Variants of a minibinder against a DUF469 family protein

The target was a DUF469 family protein from Pseudomonadota, possibly a single domain of it: MLIHTPSRKRIRRLNVRQRKKLRVGEFRESCFEVKIRFKQPLTELNYGTWWGAVVDLIEANHLLICGIGGQLPLIETNGIVSAADRKSPTEEDRLAVLAGLQGLTEVASVQVGDFVCAWYGPFDI

The starting minibinder had 67 residues: QENWFVNADDFDDAEEILDYVNEELGKEYPKISVTKINRKKAIYYALELEDDDGIISVVLHPKRREQ

A model of the two together, with the target as the first chain:
């Protein structure tokens, strides 16, 4: 587990390489959270297939996702969507992910969150 | 809720991730596994934690295929 929350004073003292490694300053990346509820709890039997479909959708939009898990059987989950190329997601990306996730058969509802720091959050939707 | 802060970019492979997770959670979860899943844009790692109550599954922050 990495719990690195550099202060603003520390960030100002870092050089370019240190800022890149800690993903702060000009290397800050944004992300948005998604909250997904399922029509029926996902079990060990269908969670992996659903997970694969989500990643396929996310990658088609040049994004990455993590999380989307929890205790099986799973009725609700959260994920964090970030850009594949060290860029930040756009509003268009967020809308595409929302629409795509809503289109999956297993999904009852989707909420998307505001853009926040991909590494340090806050993550609380 | 704080999701897992394990970022696959900080590790070389699944074995290193598994070692780290075992040190952190091995007392609570007798069965822990990490599965590598290759995709076009990133390498994903799926973590499974199993105990008497069942299975927790989660996808870790992936390792980018950097250009």

Let us begin with the site. In the starting model, the binder's third strand formed backbone hydrogen bonds with target G67, G70 and L72. Beside this pairing, binder side chains covered Y47, W51 and V55 on a target helix, while the binder's tail reached target L64 and C66.

None of these binders was made or assayed, so every structure and outcome is a prediction. Each mutant was built from, and compared with, the best design up to that point, the baseline. Edits always refer to binder residues.

The first mutant combined R39G, Y44M and R64W. Binder R39, in a loop, had touched target V55; Y44, on the second strand, had covered target W51 and V55; and R64, in the tail, had formed a salt bridge with target E29. The set was predicted to be very harmful. No reliable pose emerged, so the damage could not be traced to any one contact.

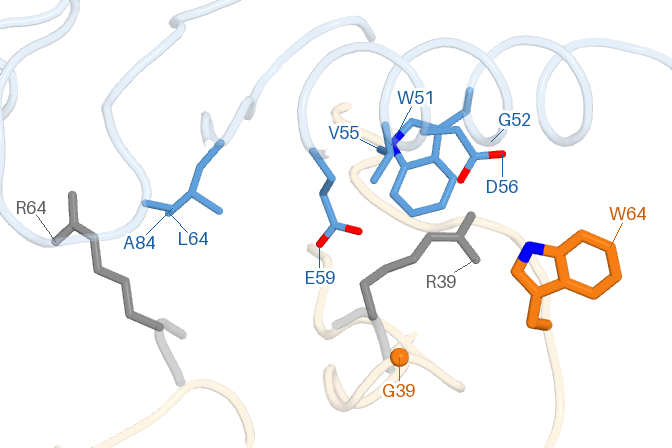
R64W and R39G overlaid on the baseline pose near target V55, E59 and L64, with old side chains gray, new ones orange and target residues blue. Throughout, dashed lines are the polar contacts of just the one model drawn; only those that persist from model to model count as bonds in the text.

Next came A46P, V58N and P62A. Binder A46 had no stable partner, V58 lay against target G67, and P62 against target L64. This mutant was far inferior by the score and could not be placed with confidence. Proline lacks a backbone NH and asparagine is a poor strand former, so the binder's sheet may have suffered.

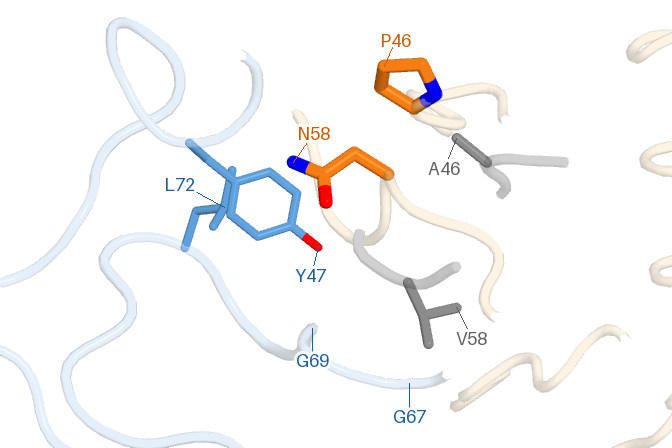
V58N and A46P overlaid on the baseline pose, with target Y47, G67 and L72.

R39E and P62K altered two loop residues that had rested on target V55 and L64, respectively. The pair was predicted to be harmful, and its pose was uncertain. Glutamate may have been repelled by nearby target D56 and E59, though the lysine could also have contributed.

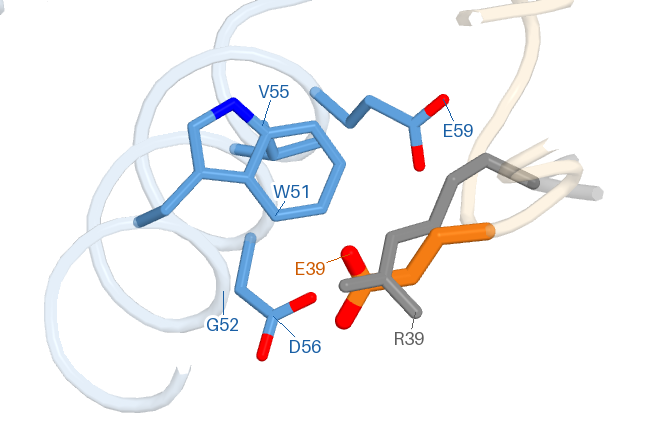
R39E overlaid on the baseline pose beside target V55, D56 and E59.

D10E changed a loop residue that grazed target R23, and I55T a third-strand residue that touched target E44 and paired with target L72. Together they were predicted to be harmless, leaving the baseline in place. Threonine lost the E44 contact but kept the backbone bond, perhaps the more important interaction.

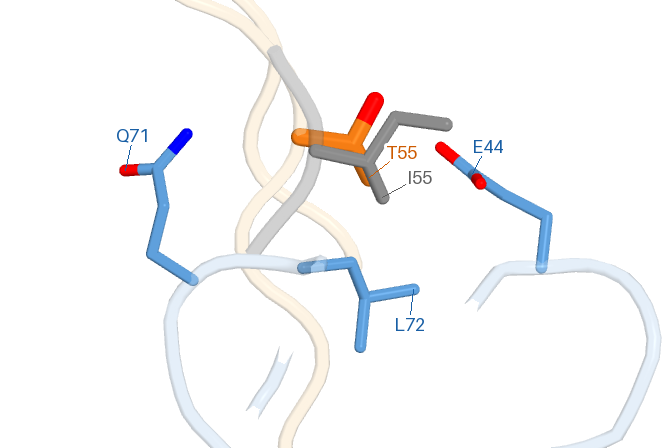
I55T with target E44, Q71 and L72.

N7V came with S57Y. Binder N7 had leaned on target W119, while S57, on the third strand, touched target Y47 and paired with G70. The score was essentially unchanged, and neither edit was kept. Tyrosine additionally reached target L72, but binder V58 lost target G67, possibly offsetting the gain.

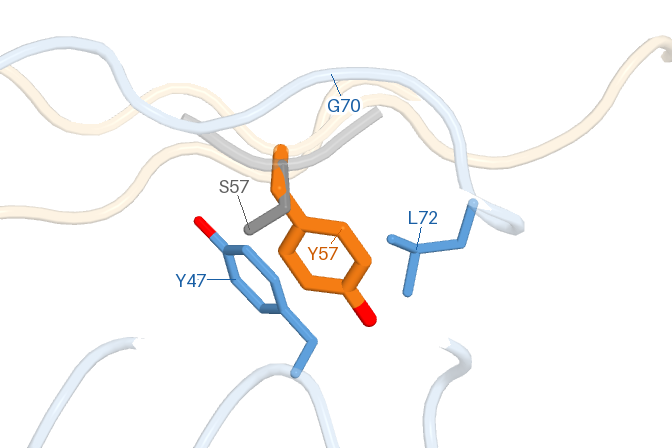
S57Y with target Y47, G70 and L72.

R39Y, on its own, put an aromatic ring where arginine had met target V55. It was predicted to be very harmful, with no dependable pose. The acidic neighborhood of V55 plausibly favored a long, flexible, positive side chain.

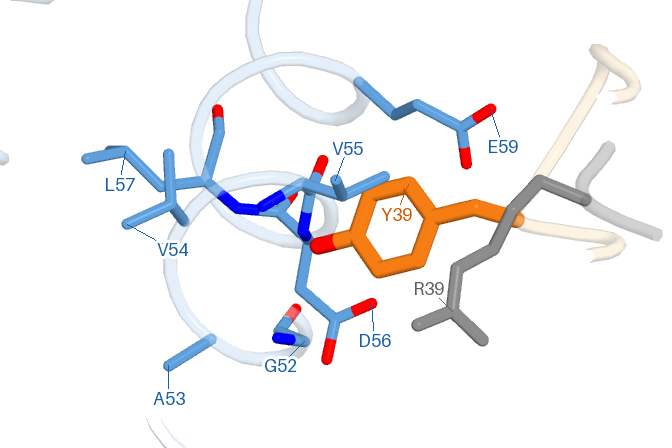
R39Y overlaid on the baseline pose near target V55, D56 and E59.

D10P placed proline in the loop that brushed target R23. This was predicted to be harmless and was not carried forward. Proline had no steady partner, and although binder Y44 gained target I65 and binder V59 paired with target I68, those contacts brought no evident advantage.

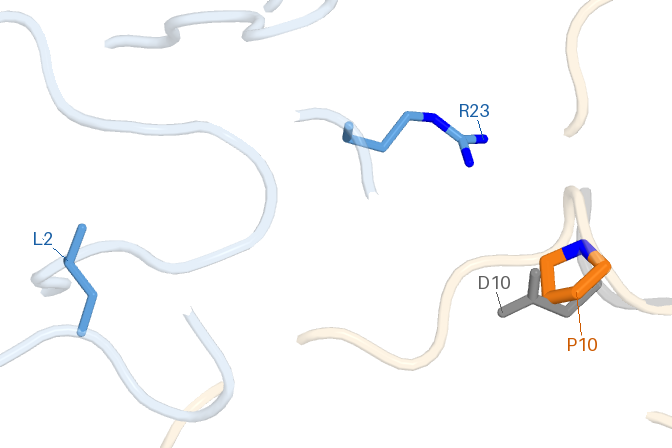
D10P with target L2 and R23.

P62V replaced the tail proline lying on target L64. The mutant was neither superior nor inferior by the score, so proline stayed. Valine touched both target L64 and C66, while binder H61 let go of C66. A small nonpolar side chain seemed sufficient here.

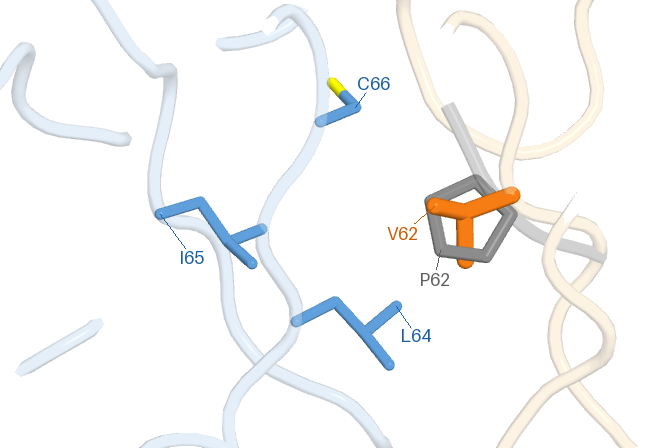
P62V with target L64, I65 and C66.

L60R introduced a charge just beyond the third strand, where leucine had only skimmed target C66. The edit was predicted to be harmful and left the pose uncertain. So faint a contact did not explain this; leucine may instead have supported the binder's own fold.

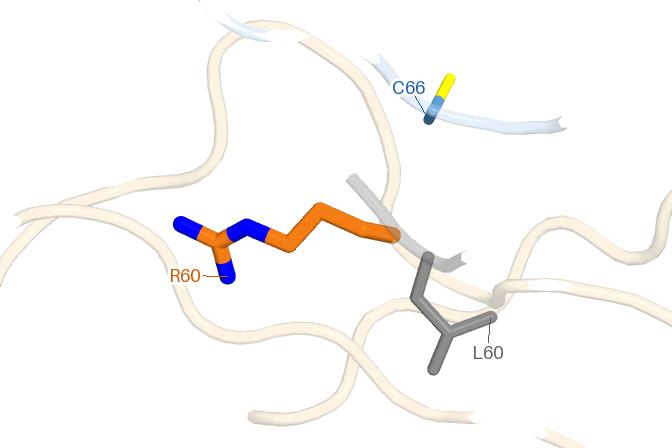
L60R beside target C66.

Y20R, R39K and V59A were tried together. Binder Y20, in the helix, had no lasting target contact, R39 touched target V55, and V59 lay on target W51 while pairing with G67. The result was inferior by the score, without a trustworthy pose. Alanine would cover less of W51, and lysine might not replace arginine despite sharing its charge, but the causes were not separable.

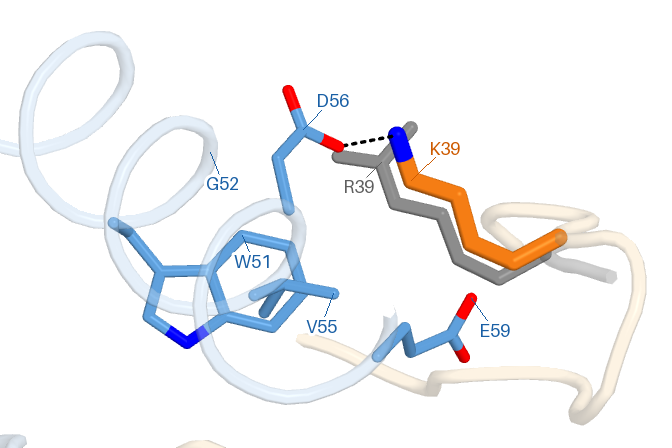
R39K with target W51, V55, D56 and E59.

Y44H exchanged the ring that covered target W51 and V55 for another aromatic ring. This single edit was predicted to be very harmful, and the binder found no clear placement. Histidine, smaller and more polar, probably made a poor cover for this hydrophobic patch.

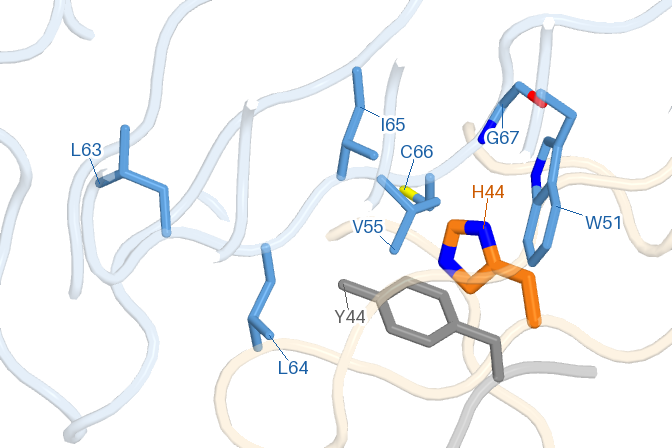
Y44H overlaid on the baseline pose among target W51, V55 and I65.

Another mutant carried K40M, K41R and R64M. Binder K40 had grazed target E59, K41 had hydrogen bonded to it through the backbone, and R64 had engaged target E29 and the backbone of A83 and A84. By the score it was far inferior, and its pose was unresolved. Methionine could not have supplied arginine's polar bonds, although the lysine edits may have shared the blame.

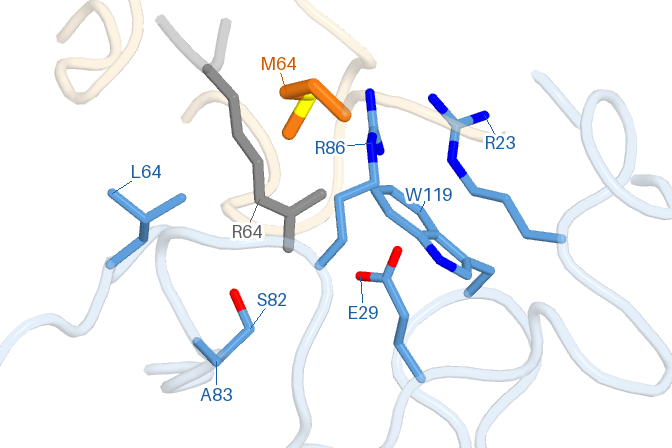
R64M overlaid on the baseline pose near target E29, L64, A83 and R86.

Q1A and E66R changed residues near the binder's ends that had no regular partners, while G54N changed a third-strand glycine lightly touching target Q71. The combination was predicted to be harmful and gave no reliable pose. The old contacts offered little explanation, though glycine may have eased the turn into the strand.

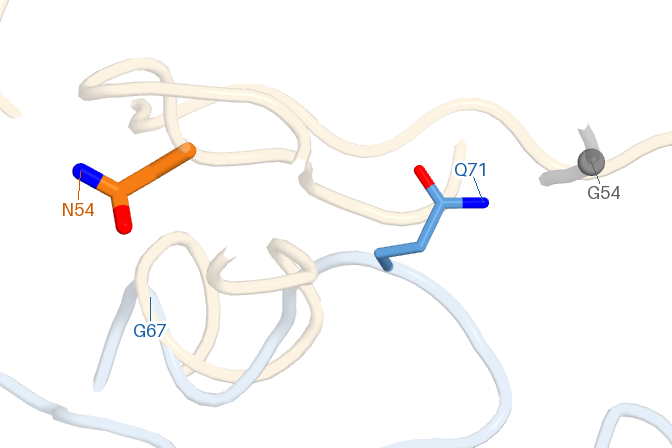
G54N overlaid on the baseline pose with target G67 and Q71.

S57V was paired with R64Q. The serine had touched target Y47, and the arginine had bridged to target E29. This mutant was superior by the score and became the baseline. Valine kept the backbone bond to target G70 and contacted Y47, G69 and L72, while glutamine gave up the salt bridge and bonded to the backbone of target D85. Valine's preference for strands and nonpolar neighbors offered one explanation, but this comparison alone could not assign the credit.

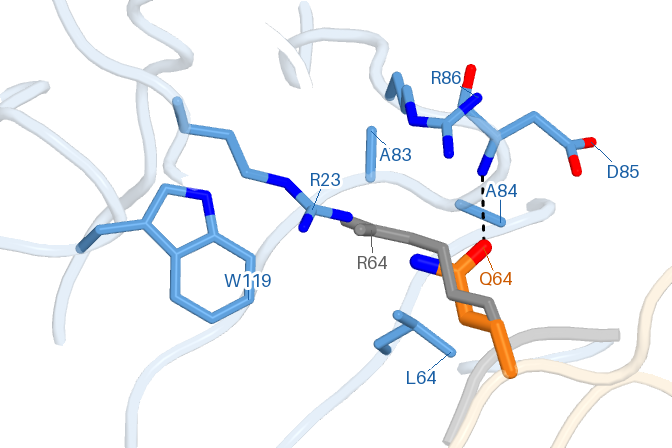
R64Q with target L64, A84, D85 and R86.

On that baseline came E2V, N3H and K40T. The first two positions lacked steady contacts, and binder K40 only brushed target E59. The edits were predicted to be harmful and were dropped. The new residues engaged the target no more than the old, but binder K41 lost a recently formed salt bridge with target D85, suggesting a shift in its loop.

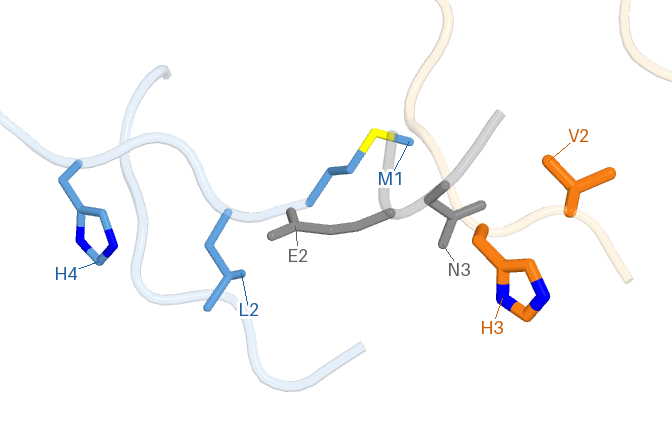
N3H and E2V with target M1, L2 and H4.

D53E, I55P and V57Y lay in and just before the third strand. The backbone of binder D53 had bonded to target Q71, I55 had paired with target L72, and V57 had touched target Y47, G69 and L72. The trio was predicted to be harmless, and the baseline stood. Both strand positions kept their backbone bonds, and tyrosine still reached Y47 and L72, which probably accounted for the tolerance.

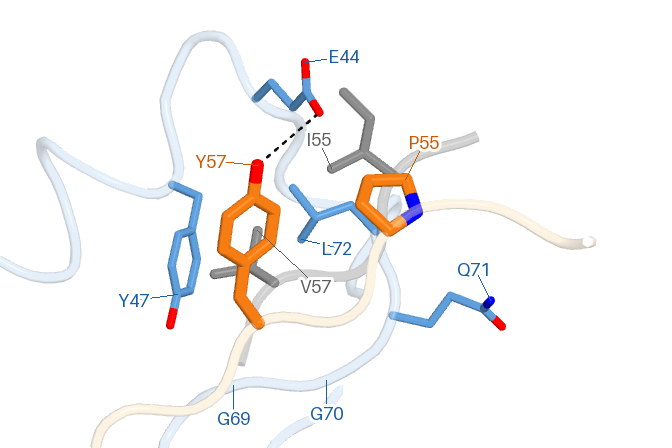
V57Y and I55P with target E44, Y47, G70 and L72.

Q64R returned arginine to the tail, where glutamine had touched target L64 and bonded to D85. The edit was predicted to be helpful and entered the baseline. Arginine regained the salt bridge with target E29 and the bonds to the backbone of A83 and A84, apparently outweighing repulsion from target R86. Because this baseline differed from the start only by S57V, the valine could now be credited with a benefit of its own.

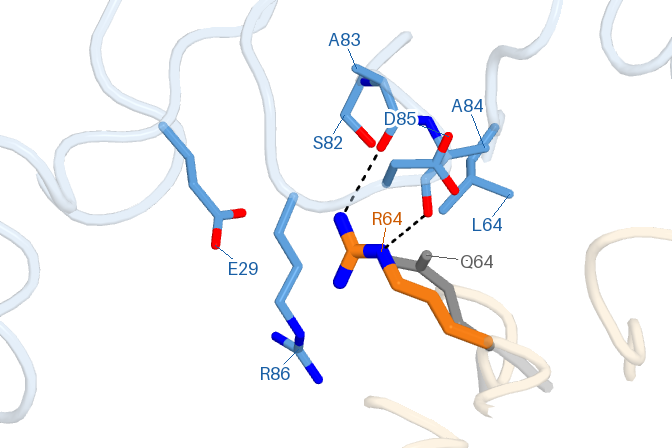
Q64R with target E29, A83, A84 and R86.

A46L, I56Y and R64Q followed. In this baseline, binder A46, on the second strand, touched target W51; I56, on the third, lay over target G70 and Q71; and R64 bridged to target E29. The mutant was superior by the score, and all three edits were kept. Leucine only grazed target Y47, tyrosine retained isoleucine's partners, and glutamine again bonded to target D85. Elsewhere, binder W4 gained target G67, and binder F5 gained target C66 and A118. Since arginine had beaten glutamine in isolation, the benefit probably came from A46L, I56Y or both, perhaps through repositioning of the binder's N-terminal loop.

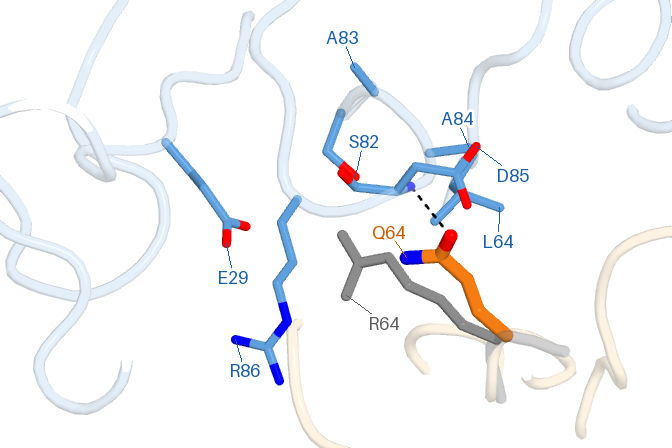
R64Q with target E29, L64, A84 and D85.

Y29R, R39E and I55L were then combined. Binder Y29, in a loop, had hydrogen bonded to target Q71; R39 now had a salt bridge with target D56; and I55 had bonded to target Q71 and L72. The set was predicted to be very harmful and was discarded. Leucine preserved the pairing with L72, but positions 29 and 39 disengaged, and binder F5 lost target C66, A118 and W119. Charge reversal beside D56 was a likely contributor, consistent with the other results at position 39.

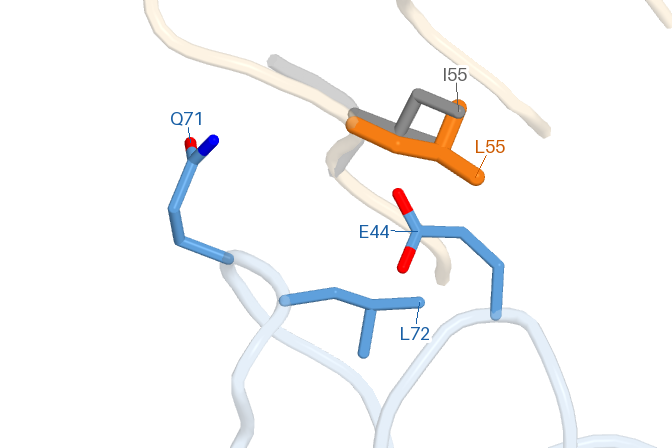
I55L with target E44, Q71 and L72.

The best design overall therefore carried A46L, I56Y, S57V and R64Q. It was far superior to the start by the score, and its interface was modelled with confidence.

Its sequence was: QENWFVNADDFDDAEEILDYVNEELGKEYPKISVTKINRKKAIYYLLELEDDDGIYVVVLHPKQREQ

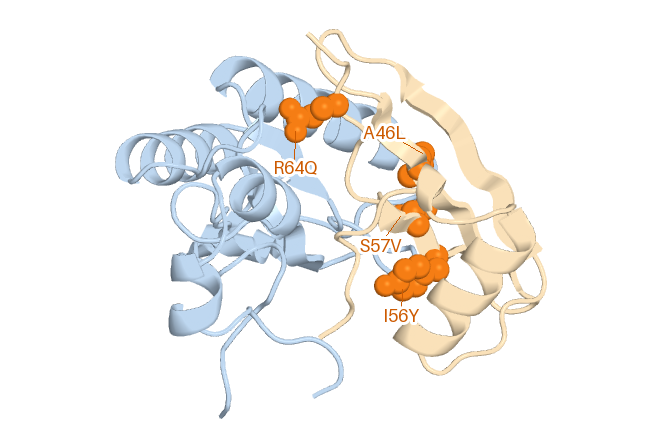
The whole final complex, with the target pale blue, the binder pale orange and the side chains changed by A46L, I56Y, S57V and R64Q as orange spheres.

So what did this target want from a binder? The predictions favored a strand whose positions 55, 57 and 59 paired through the backbone with target L72, G70 and G67. Binder position 55 accepted several side chains, while 57 did better with valine than serine against target Y47 and L72, and also tolerated tyrosine. Over the target helix, they favored a nonpolar cover from binder I37, Y44 and V59, with arginine at 39 beside acidic target D56 and E59. The best model also set binder W4 and F5, both aromatic, around target C66. In the tail, proline or valine at 62 suited target L64, and position 64 did well with a hydrogen bond donor, arginine leading glutamine in the direct comparison.

The predictions argued against histidine at binder position 44, arginine at 60 and any tested replacement of R39. Less certainly, because those edits came in groups, they also disfavored strand-weakening residues at 46 and 58, alanine at 59 and a nonpolar side chain at 64.